# A helical minibinder on dihydrofolate reductase-thymidylate synthase

The starting design was a 71-residue minibinder that laid its second and third helices against the bifunctional dihydrofolate reductase-thymidylate synthase of Saprolegniaceae, possibly represented here by one domain. All structures and outcomes were predicted by computer, and none was measured in an assay.

Target sequence: MQVYIIAACARNRVIGINGTLPWSIPLDWKYFLDKTQGRTSIMGRVSAVEYPTNEHRPVIVISRSWQAAGKTAPHTEVATSYSHALELAAARNLPEVWICGGASIYEESLASAHKLFITRVELDVKGDTYFPEWHDHFDVLESREEHDENGTRFAFEVWTKSKPPIV

Starting design: DFLDDKLYKKLRKKARKVLESKGVSEEEIEKKLKDMEKVFERIKKKFKDLSEKEKREYRKNLEFWIYLLVD

Here is the predicted structure of the unmutated complex.
């Protein structure tokens, strides 16, 4: 099973401030939706609520404190940890899964992931939440696509590993 | 309106009942309800260009998301 990370961060690796994203880039939101279309995604509680879950976008939500046993929703499953989420995905024989954050889940996924899809936003912004330093895990730049949308410059980057991920 | 005030008031009332049943303090209840309000404002912006089918699919899960947000 392939494990892919998808994220967007500022030049200083900020991904949030006070629970919000400090930029709006419609092309990046579309890129995220296009990459996750038809795939199972793993994400935290807040990310899951802000994701358009449906039959073509099933989600495994990580909630470490989940105690609402018997509560269910279509196309959604709850895991109590990152390792539990991977076990659920493996039990479904999924060819790939997409890790969609937040910050702690990005941190936990670095060692096990095969590719990092990271949007590099050309901004220096104040924030309280960061994408983890990742170059010790992802040392091969596979591709870079530069864009400018309404004066905001950014790039879609794909990174891989010179050494196999730890399974 | 995709997430109108009437629907939000209903969801807020349900969220409060769930938190009360867990013995959460009034101070923490109000904090969690404010955070939930911020989440809904972001969703309104992010989902404005979704199809009507996608918006309907999202609305079907709103009660589950209350349990998820307050857990």
């Amino acid at each position: 099973m392939q494990v892919y990370i998808i994220a967007a961060c500022a030049r200083n690796r900020v991904i949030g401030i006070n629970g919000t994203l400090p930029w709006s880039i419609p092309l990046d939101w579309k890129y995220f939706l296009d990459k996750t279309q038809g795939r199972t995604s793993i994400m935290g509680r807040v990310s899951a609520v802000e994701y358009p879950t449906n039959e073509h976008r099933p989600v495994i939500v990580i909630s470490r404190s989940w105690q609402a046993a018997g509560k269910t929703a279509p196309h959604t499953e709850v895991a109590t940890s990152y390792s539990h989420a991977l076990e659920l995905a493996a039990a479904r024989n999924l060819p790939e899964v997409w890790i969609c954050g937040g910050a702690s889940i990005y941190e936990e996924s670095l060692a096990s992931a095969h590719k990092l899809f990271i949007t590099r936003v050309e901004l220096d912004v104040k924030g309280d939440t960061y994408f983890p330093e990742w170059h010790d895990h992802f040392d091969v730049l596979e591709s870079r696509e530069e864009h400018d949308e309404n004066g905001t410059r950014f790039a879609f980057e794909v990174w891989t590993k010179s050494k196999p991920p730890i399974v | 309106d995709f997430l109108d005030d009437k629907l939000y008031k209903k969801l807020r009332k349900k969220a409060r009942k769930v938190l009360e049943s867990k013995g959460v303090s009034e101070e923490e209840i109000e904090k969690k309800l404010k955070d939930m309000e911020k989440v809904f404002e972001r969703i309104k912006k992010k989902f404005k260009d979704l199809s009507e089918k996608e918006k309907r699919e999202y609305r079907k899960n709103l009660e589950f998301w209350i349990y998820l947000l307050v857990d």

Binder helix 2 surrounded target E50. Its R42 and K46 formed salt bridges with the carboxylate, while V39, I43 and F47 packed against the same residue. On binder helix 3, W65, L68 and L69 gathered around target V49, and Y58 hydrogen-bonded to that valine's backbone. Binder F64 and Y67 lay against the target loop containing K71.

Each variant was compared with its parent sequence, the best design up to that point. Substitutions always refer to the binder.

## Helix 2 and the surface around target E50

The variant combining F47Y and N61S was predicted to bind more weakly than the parent sequence. Binder F47 had packed against target W29, E50, Y51 and P52, but the tyrosine retained only W29. Position 61 merely grazed the target in either form. The binder shifted, gaining a salt bridge from its E54 to target K30 but bringing that glutamate near target D34, and binder L68 lost its backbone hydrogen bond to target R45. The added hydroxyl may have fitted poorly at position 47.

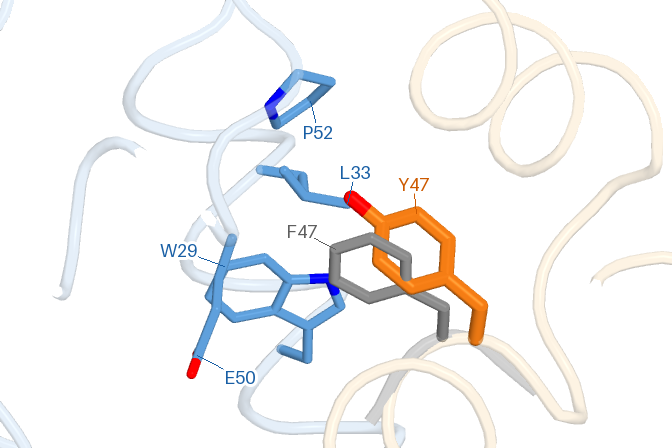
F47Y near target W29, L33, E50 and P52, with the old binder laid onto the new pose, the old side chain gray, the new one orange and target residues blue. Throughout, dashed lines are the polar contacts of just the one model drawn; the text counts only contacts that most of the models share.

K46H, E57Q and D71K together gave far weaker predicted binding, with no reliable placement on the target. Binder K46 had rested on target W29 and paired with E50, whereas E57 and D71 were peripheral. Histidine, shorter and mostly uncharged, would probably not sustain that salt bridge.

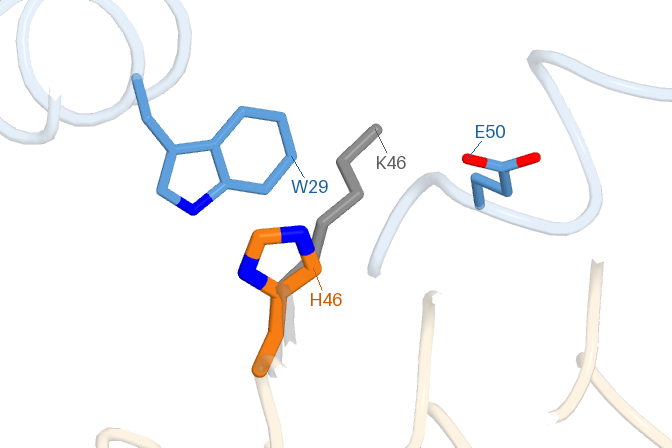
K46H near target W29 and E50, with the variant laid onto the earlier design's pose.

A variant carrying R42Y, K46R and L50R was predicted to bind much more weakly, and its position was likewise uncertain. Binder R42 had paired with target E50, packed on T20 and hydrogen-bonded to the G19 backbone. Tyrosine could not supply its charge, and the new arginines, one replacing a leucine that skimmed target P52, apparently did not compensate.

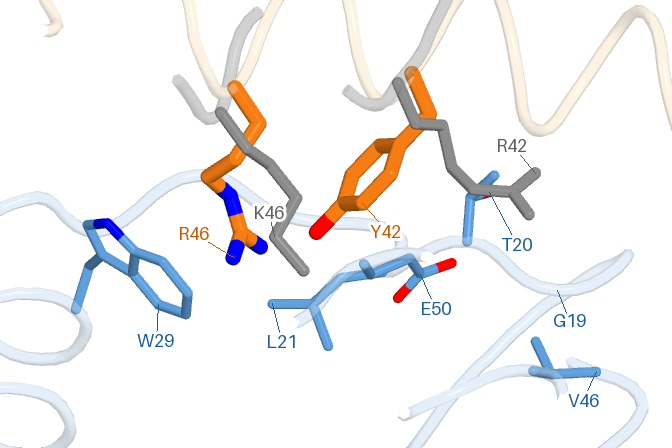
R42Y and K46R with target G19, T20, L21, W29, V46 and E50.

## The aromatic side chains and their neighbors

With Y58H and Y67N, the binder was predicted to bind more weakly. The histidine preserved the hydrogen bond to the target V49 backbone and added one to that of Y51. The small asparagine, however, made no lasting contact where tyrosine had packed on target K71. The extra hydrogen bonding was evidently not enough to offset the other changes.

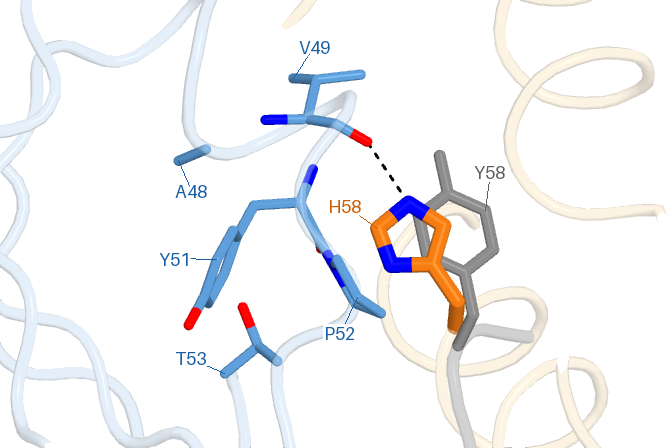
Y58H beside target A48, V49, Y51, P52 and T53.

The pair V39M and F47E was predicted to bind far more weakly and yielded no dependable model of the complex. Both original side chains had packed on target E50. A glutamate at position 47 would remove a broad nonpolar face and put a negative charge beside another, a plausible cause, although the longer methionine might also have contributed.

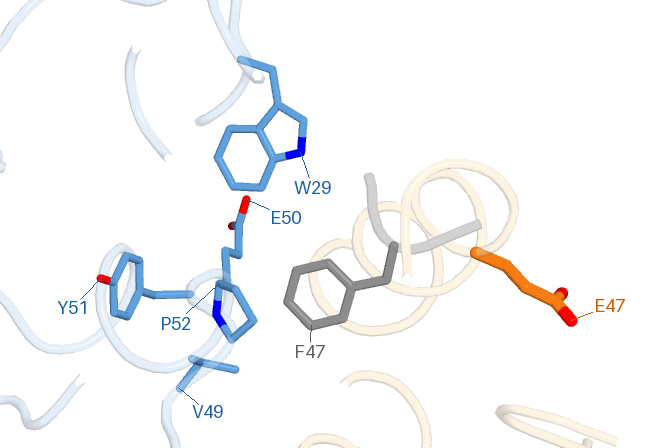
F47E near target W29, V49, E50, Y51 and P52, with the variant laid onto the earlier design's pose.

Combining F47Y, Y58F and L68M also made predicted binding much weaker, leaving the binding mode unresolved. Besides altering the ring at position 47, this removed the hydroxyl with which binder Y58 could bond to target V49. It also put a flexible side chain where leucine had fitted among target R45, V49, V61 and W66. These effects could not be separated.

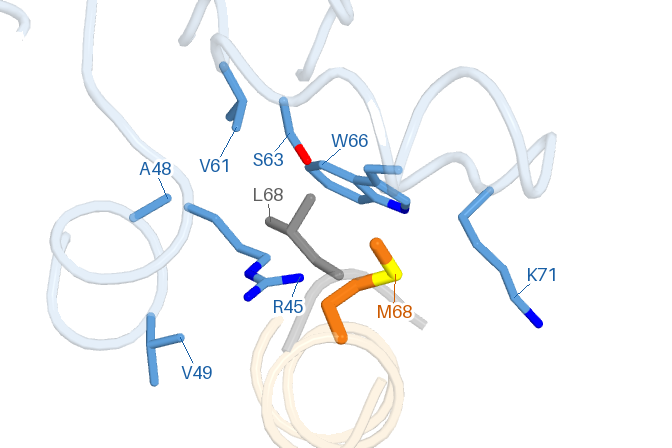
L68M among target R45, A48, V49, V61, S63, W66 and K71.

The R42A and L50F variant was predicted to bind more weakly. Alanine gave up the salt bridge to target E50 and the hydrogen bond to G19, while binder F47 lost contact with target Y51. The new phenylalanine packed on target L33 and P52, but this added nonpolar contact seemed not to repay the losses.

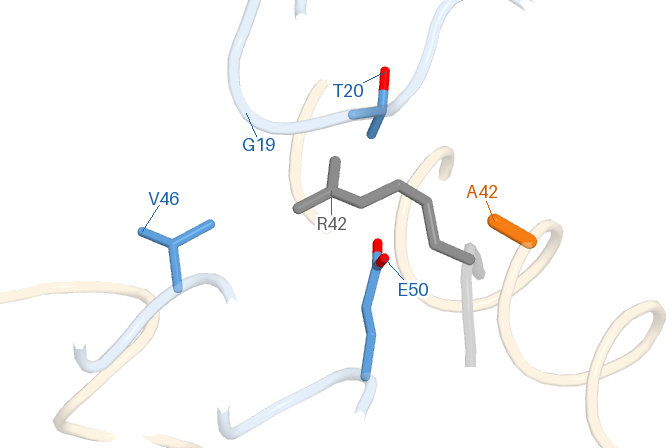
R42A with target G19, T20, V46 and E50.

For K46R, L50I and Y58F together, the prediction was far weaker binding. The arginine kept the salt bridge to target E50 and added a backbone hydrogen bond with W29, while the isoleucine only brushed target L33. The phenylalanine packed on target V49, E50 and Y51 but could not hydrogen-bond to V49. That lost bond may have mattered, though the contacts did not explain so large a decline.

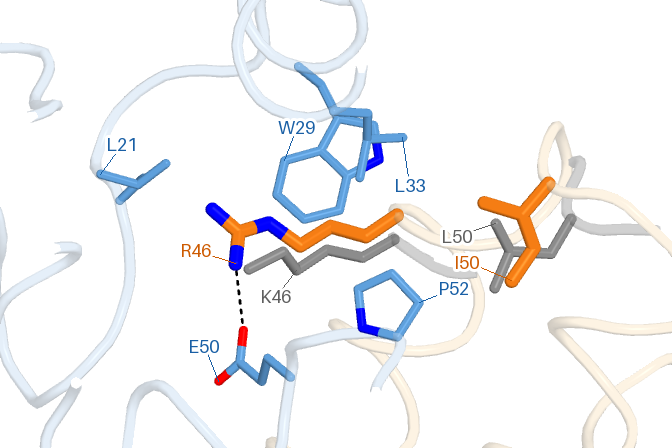
K46R and L50I near target L21, W29, L33, E50 and P52.

F47M with Y58K was predicted to bind more weakly than the parent sequence. The lysine hydrogen-bonded to the backbone of target A48, V49 and Y51, but the methionine retained only target P52 from the phenylalanine's broad footprint. As with histidine at position 58, richer hydrogen bonding did not bring an overall gain.

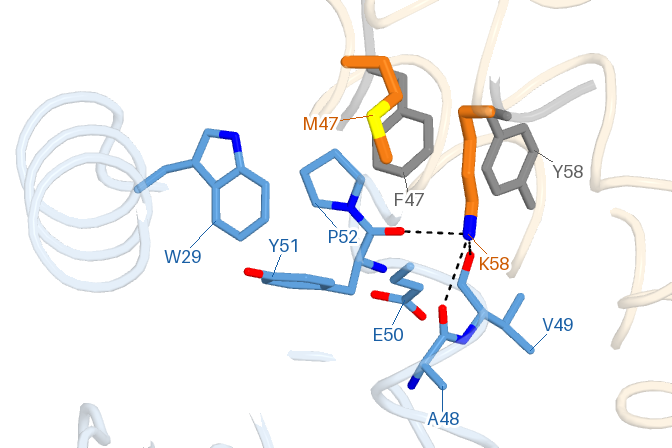
F47M and Y58K with target W29, A48, V49, E50, Y51 and P52.

Pairing F47M with Y58L also weakened predicted binding. This time the methionine reached target E50, Y51 and P52, though still not W29. The leucine packed on target P52 and T53 in place of the hydrogen bond to V49. Both variants suggested that flexible or aliphatic side chains were imperfect replacements for this pair of rings.

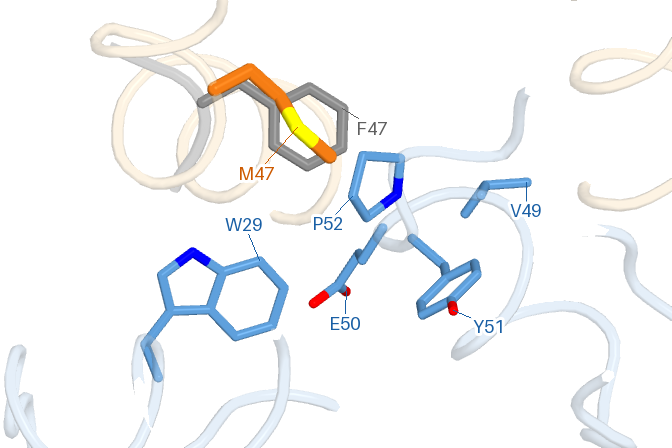
F47M beside target W29, V49, E50, Y51 and P52.

The F47K and D71Q variant was predicted to bind far more weakly and could not be docked with confidence. Binder D71 had only skirted target R45, S63, S65 and W66, so the charge introduced at the well-packed position 47 was the likelier cause. The nearby target E50 apparently did not make a cation welcome there.

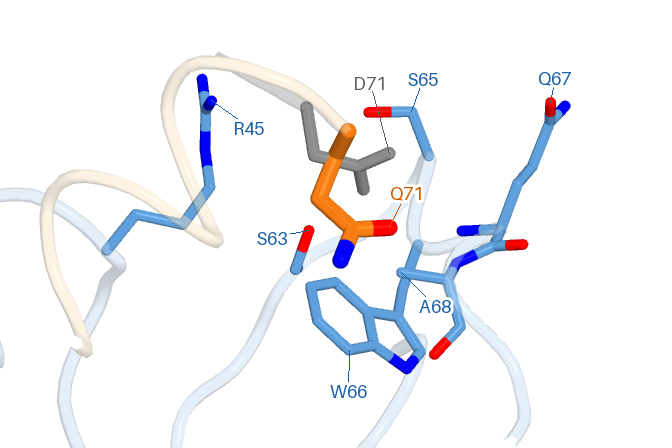
D71Q near target R45, S63, S65, W66, Q67 and A68, with the variant laid onto the earlier design's pose.

## Helix 3 and the surface around target W66

A variant with D1S, W65Y and Y67Q was predicted to bind more tightly and became the parent sequence. Position 1 stayed clear of the interface, and the tyrosine at 65 packed on target V49 as tryptophan had. The glutamine lay against target W66, whereas its predecessor had touched K71. Binder N61 gained contact with target A73, and binder F64 with target V78. The smaller side chains may have let helix 3 settle closer, with glutamine reaching the target where asparagine had not, but no substitution could be credited alone.

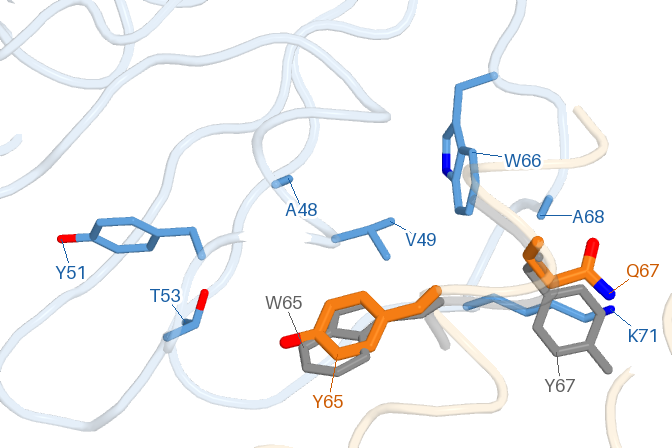
W65Y and Y67Q with target A48, V49, Y51, T53, W66, A68 and K71.

Adding E54P, F64Q and L69E to this new parent gave much weaker predicted binding. Binder F64 had packed on target W66, T72, A73, T76 and V78, of which glutamine kept only A73. The glutamate at 69 exchanged packing on target V49 for a salt bridge to R45 and a hydrogen bond to W66, while binder L68 lost its backbone bond to target R45. The new polar contacts probably could not replace the nonpolar ones, and the proline, which made no lasting contact, may have disturbed helix 3.

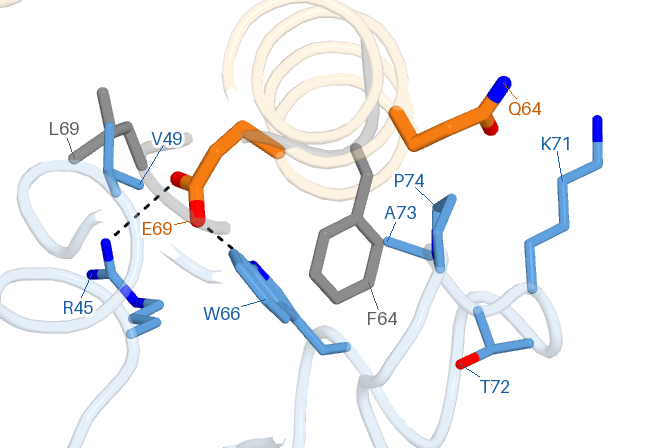
F64Q and L69E with target R45, V49, W66, K71, T72, A73 and P74.

## Both helices around target V49 and E50

R42D, I43A and D71N together were predicted to bind far more weakly, with no credible pose. The aspartate turned a salt-bridge partner of target E50 into a like charge, making repulsion a reasonable explanation. The alanine shortened a side chain that had packed on target V49 and E50, and the asparagine altered a marginal contact, but their separate effects were unknown.

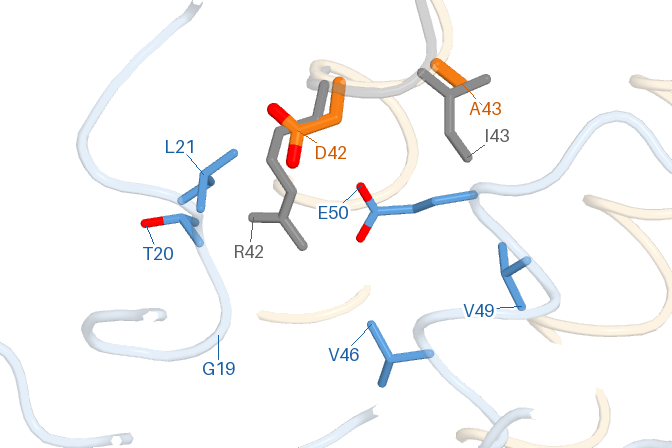
R42D and I43A near target G19, T20, L21, V46, V49 and E50, with the variant laid onto the earlier design's pose.

The combination of I43L, K46R and F47D was also predicted to bind much more weakly and found no well-defined position. All the replaced residues had contacted target E50. The leucine and arginine conserved the original chemistry, whereas aspartate exchanged a ring for a short acid, echoing the earlier charged residues at position 47.

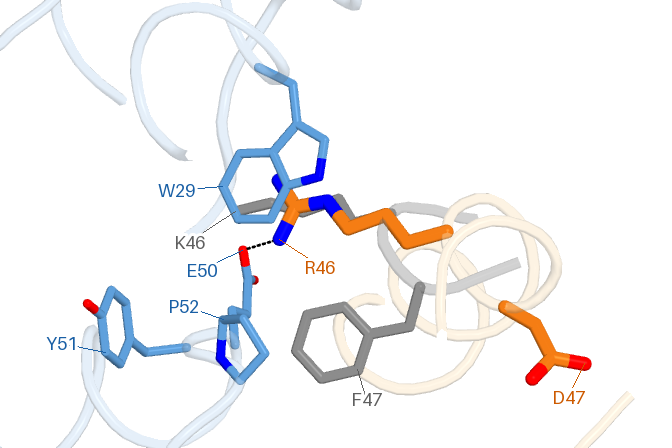
K46R and F47D with target W29, E50, Y51 and P52.

K44R with R59M was predicted to bind more weakly. Neither position made a persistent contact before or after, so direct interactions did not explain the result. Elsewhere, binder I43, N61 and F64 lost contact with target V49, A73 and T76, respectively, suggesting an indirect effect on how the helices sat.

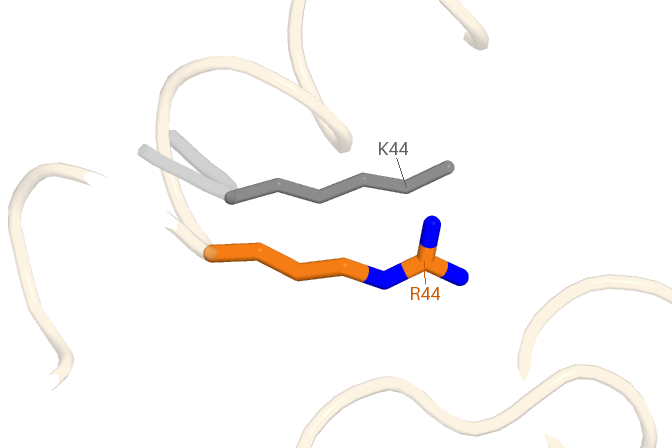
K44R, with no target residue close enough to be drawn.

For F47Y with L69V, predicted binding was far weaker and the binder's placement uncertain. The valine shortened a side chain that had packed on target V49, and the tyrosine added a hydroxyl beside target W29, E50, Y51 and P52. Every variant containing F47Y fared worse than its parent, though it never appeared alone.

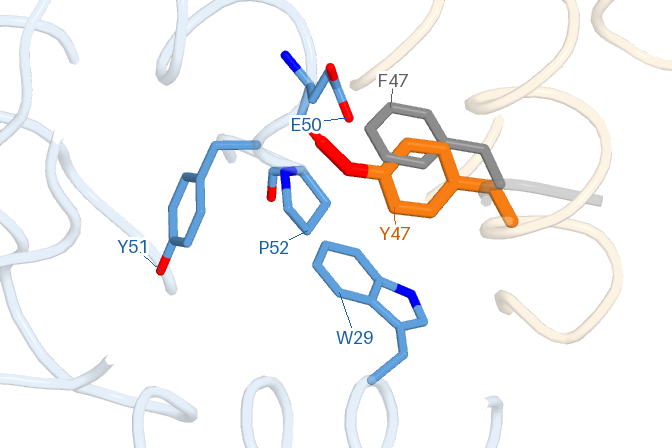
F47Y beside target W29, E50, Y51 and P52.

The I43A and E63D variant was predicted to bind more tightly and replaced the parent sequence. The alanine still packed on target E50 but no longer on V49, and position 63 remained out of contact. Binder V39 now reached target V46, binder F40 reached target V49, and binder R42 packed against target E50, although binder L68 left target V49. Less bulk at position 43 may have let helix 2 approach more closely, but a contribution from E63D could not be excluded. The earlier decline with I43A thus probably owed more to its companions, especially R42D.

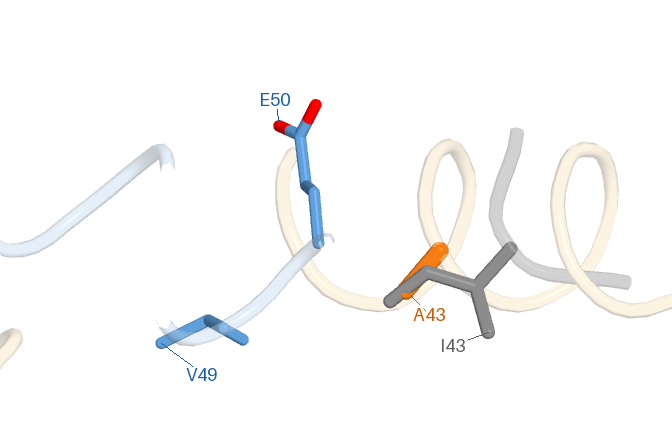
I43A beside target V49 and E50.

## The complete interface

This last variant was the best overall, carrying D1S, I43A, E63D, W65Y and Y67Q. It was predicted to bind far more tightly than the starting design, and its interface was modelled with confidence.

Final design: SFLDDKLYKKLRKKARKVLESKGVSEEEIEKKLKDMEKVFERAKKKFKDLSEKEKREYRKNLDFYIQLLVD

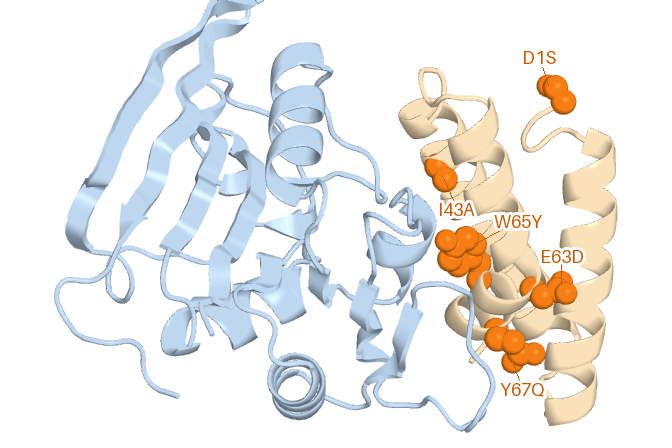
The final complex, with the target pale blue, the binder pale orange and side chains that differ from the start as orange spheres.

## What the target wants from a binder

The predictions favored positive charge around target E50, supplied by binder R42 and K46, which also reached target G19 and W29, respectively. Beside them, they favored phenylalanine at binder position 47 against target Y51 and P52, and accommodated a small alanine at 43. Target V49 was best served by nonpolar packing from binder V39, F40, Y65 and L69, with a hydrogen bond to its backbone from binder Y58. Around target W66, the preferred binder residues were an aromatic F64, a glutamine at 67 and a nonpolar L68.

The predictions argued against removing the positive charge at binder positions 42 or 46, replacing F47 or Y58, especially with a charge at 47, and making F64 and L69 polar. Even arginine at 46 appeared only in variants predicted to bind far more weakly. Because substitutions always came in groups, these preferences remain inferences, but added hydrogen bonds and salt bridges repeatedly failed to compensate for lost packing.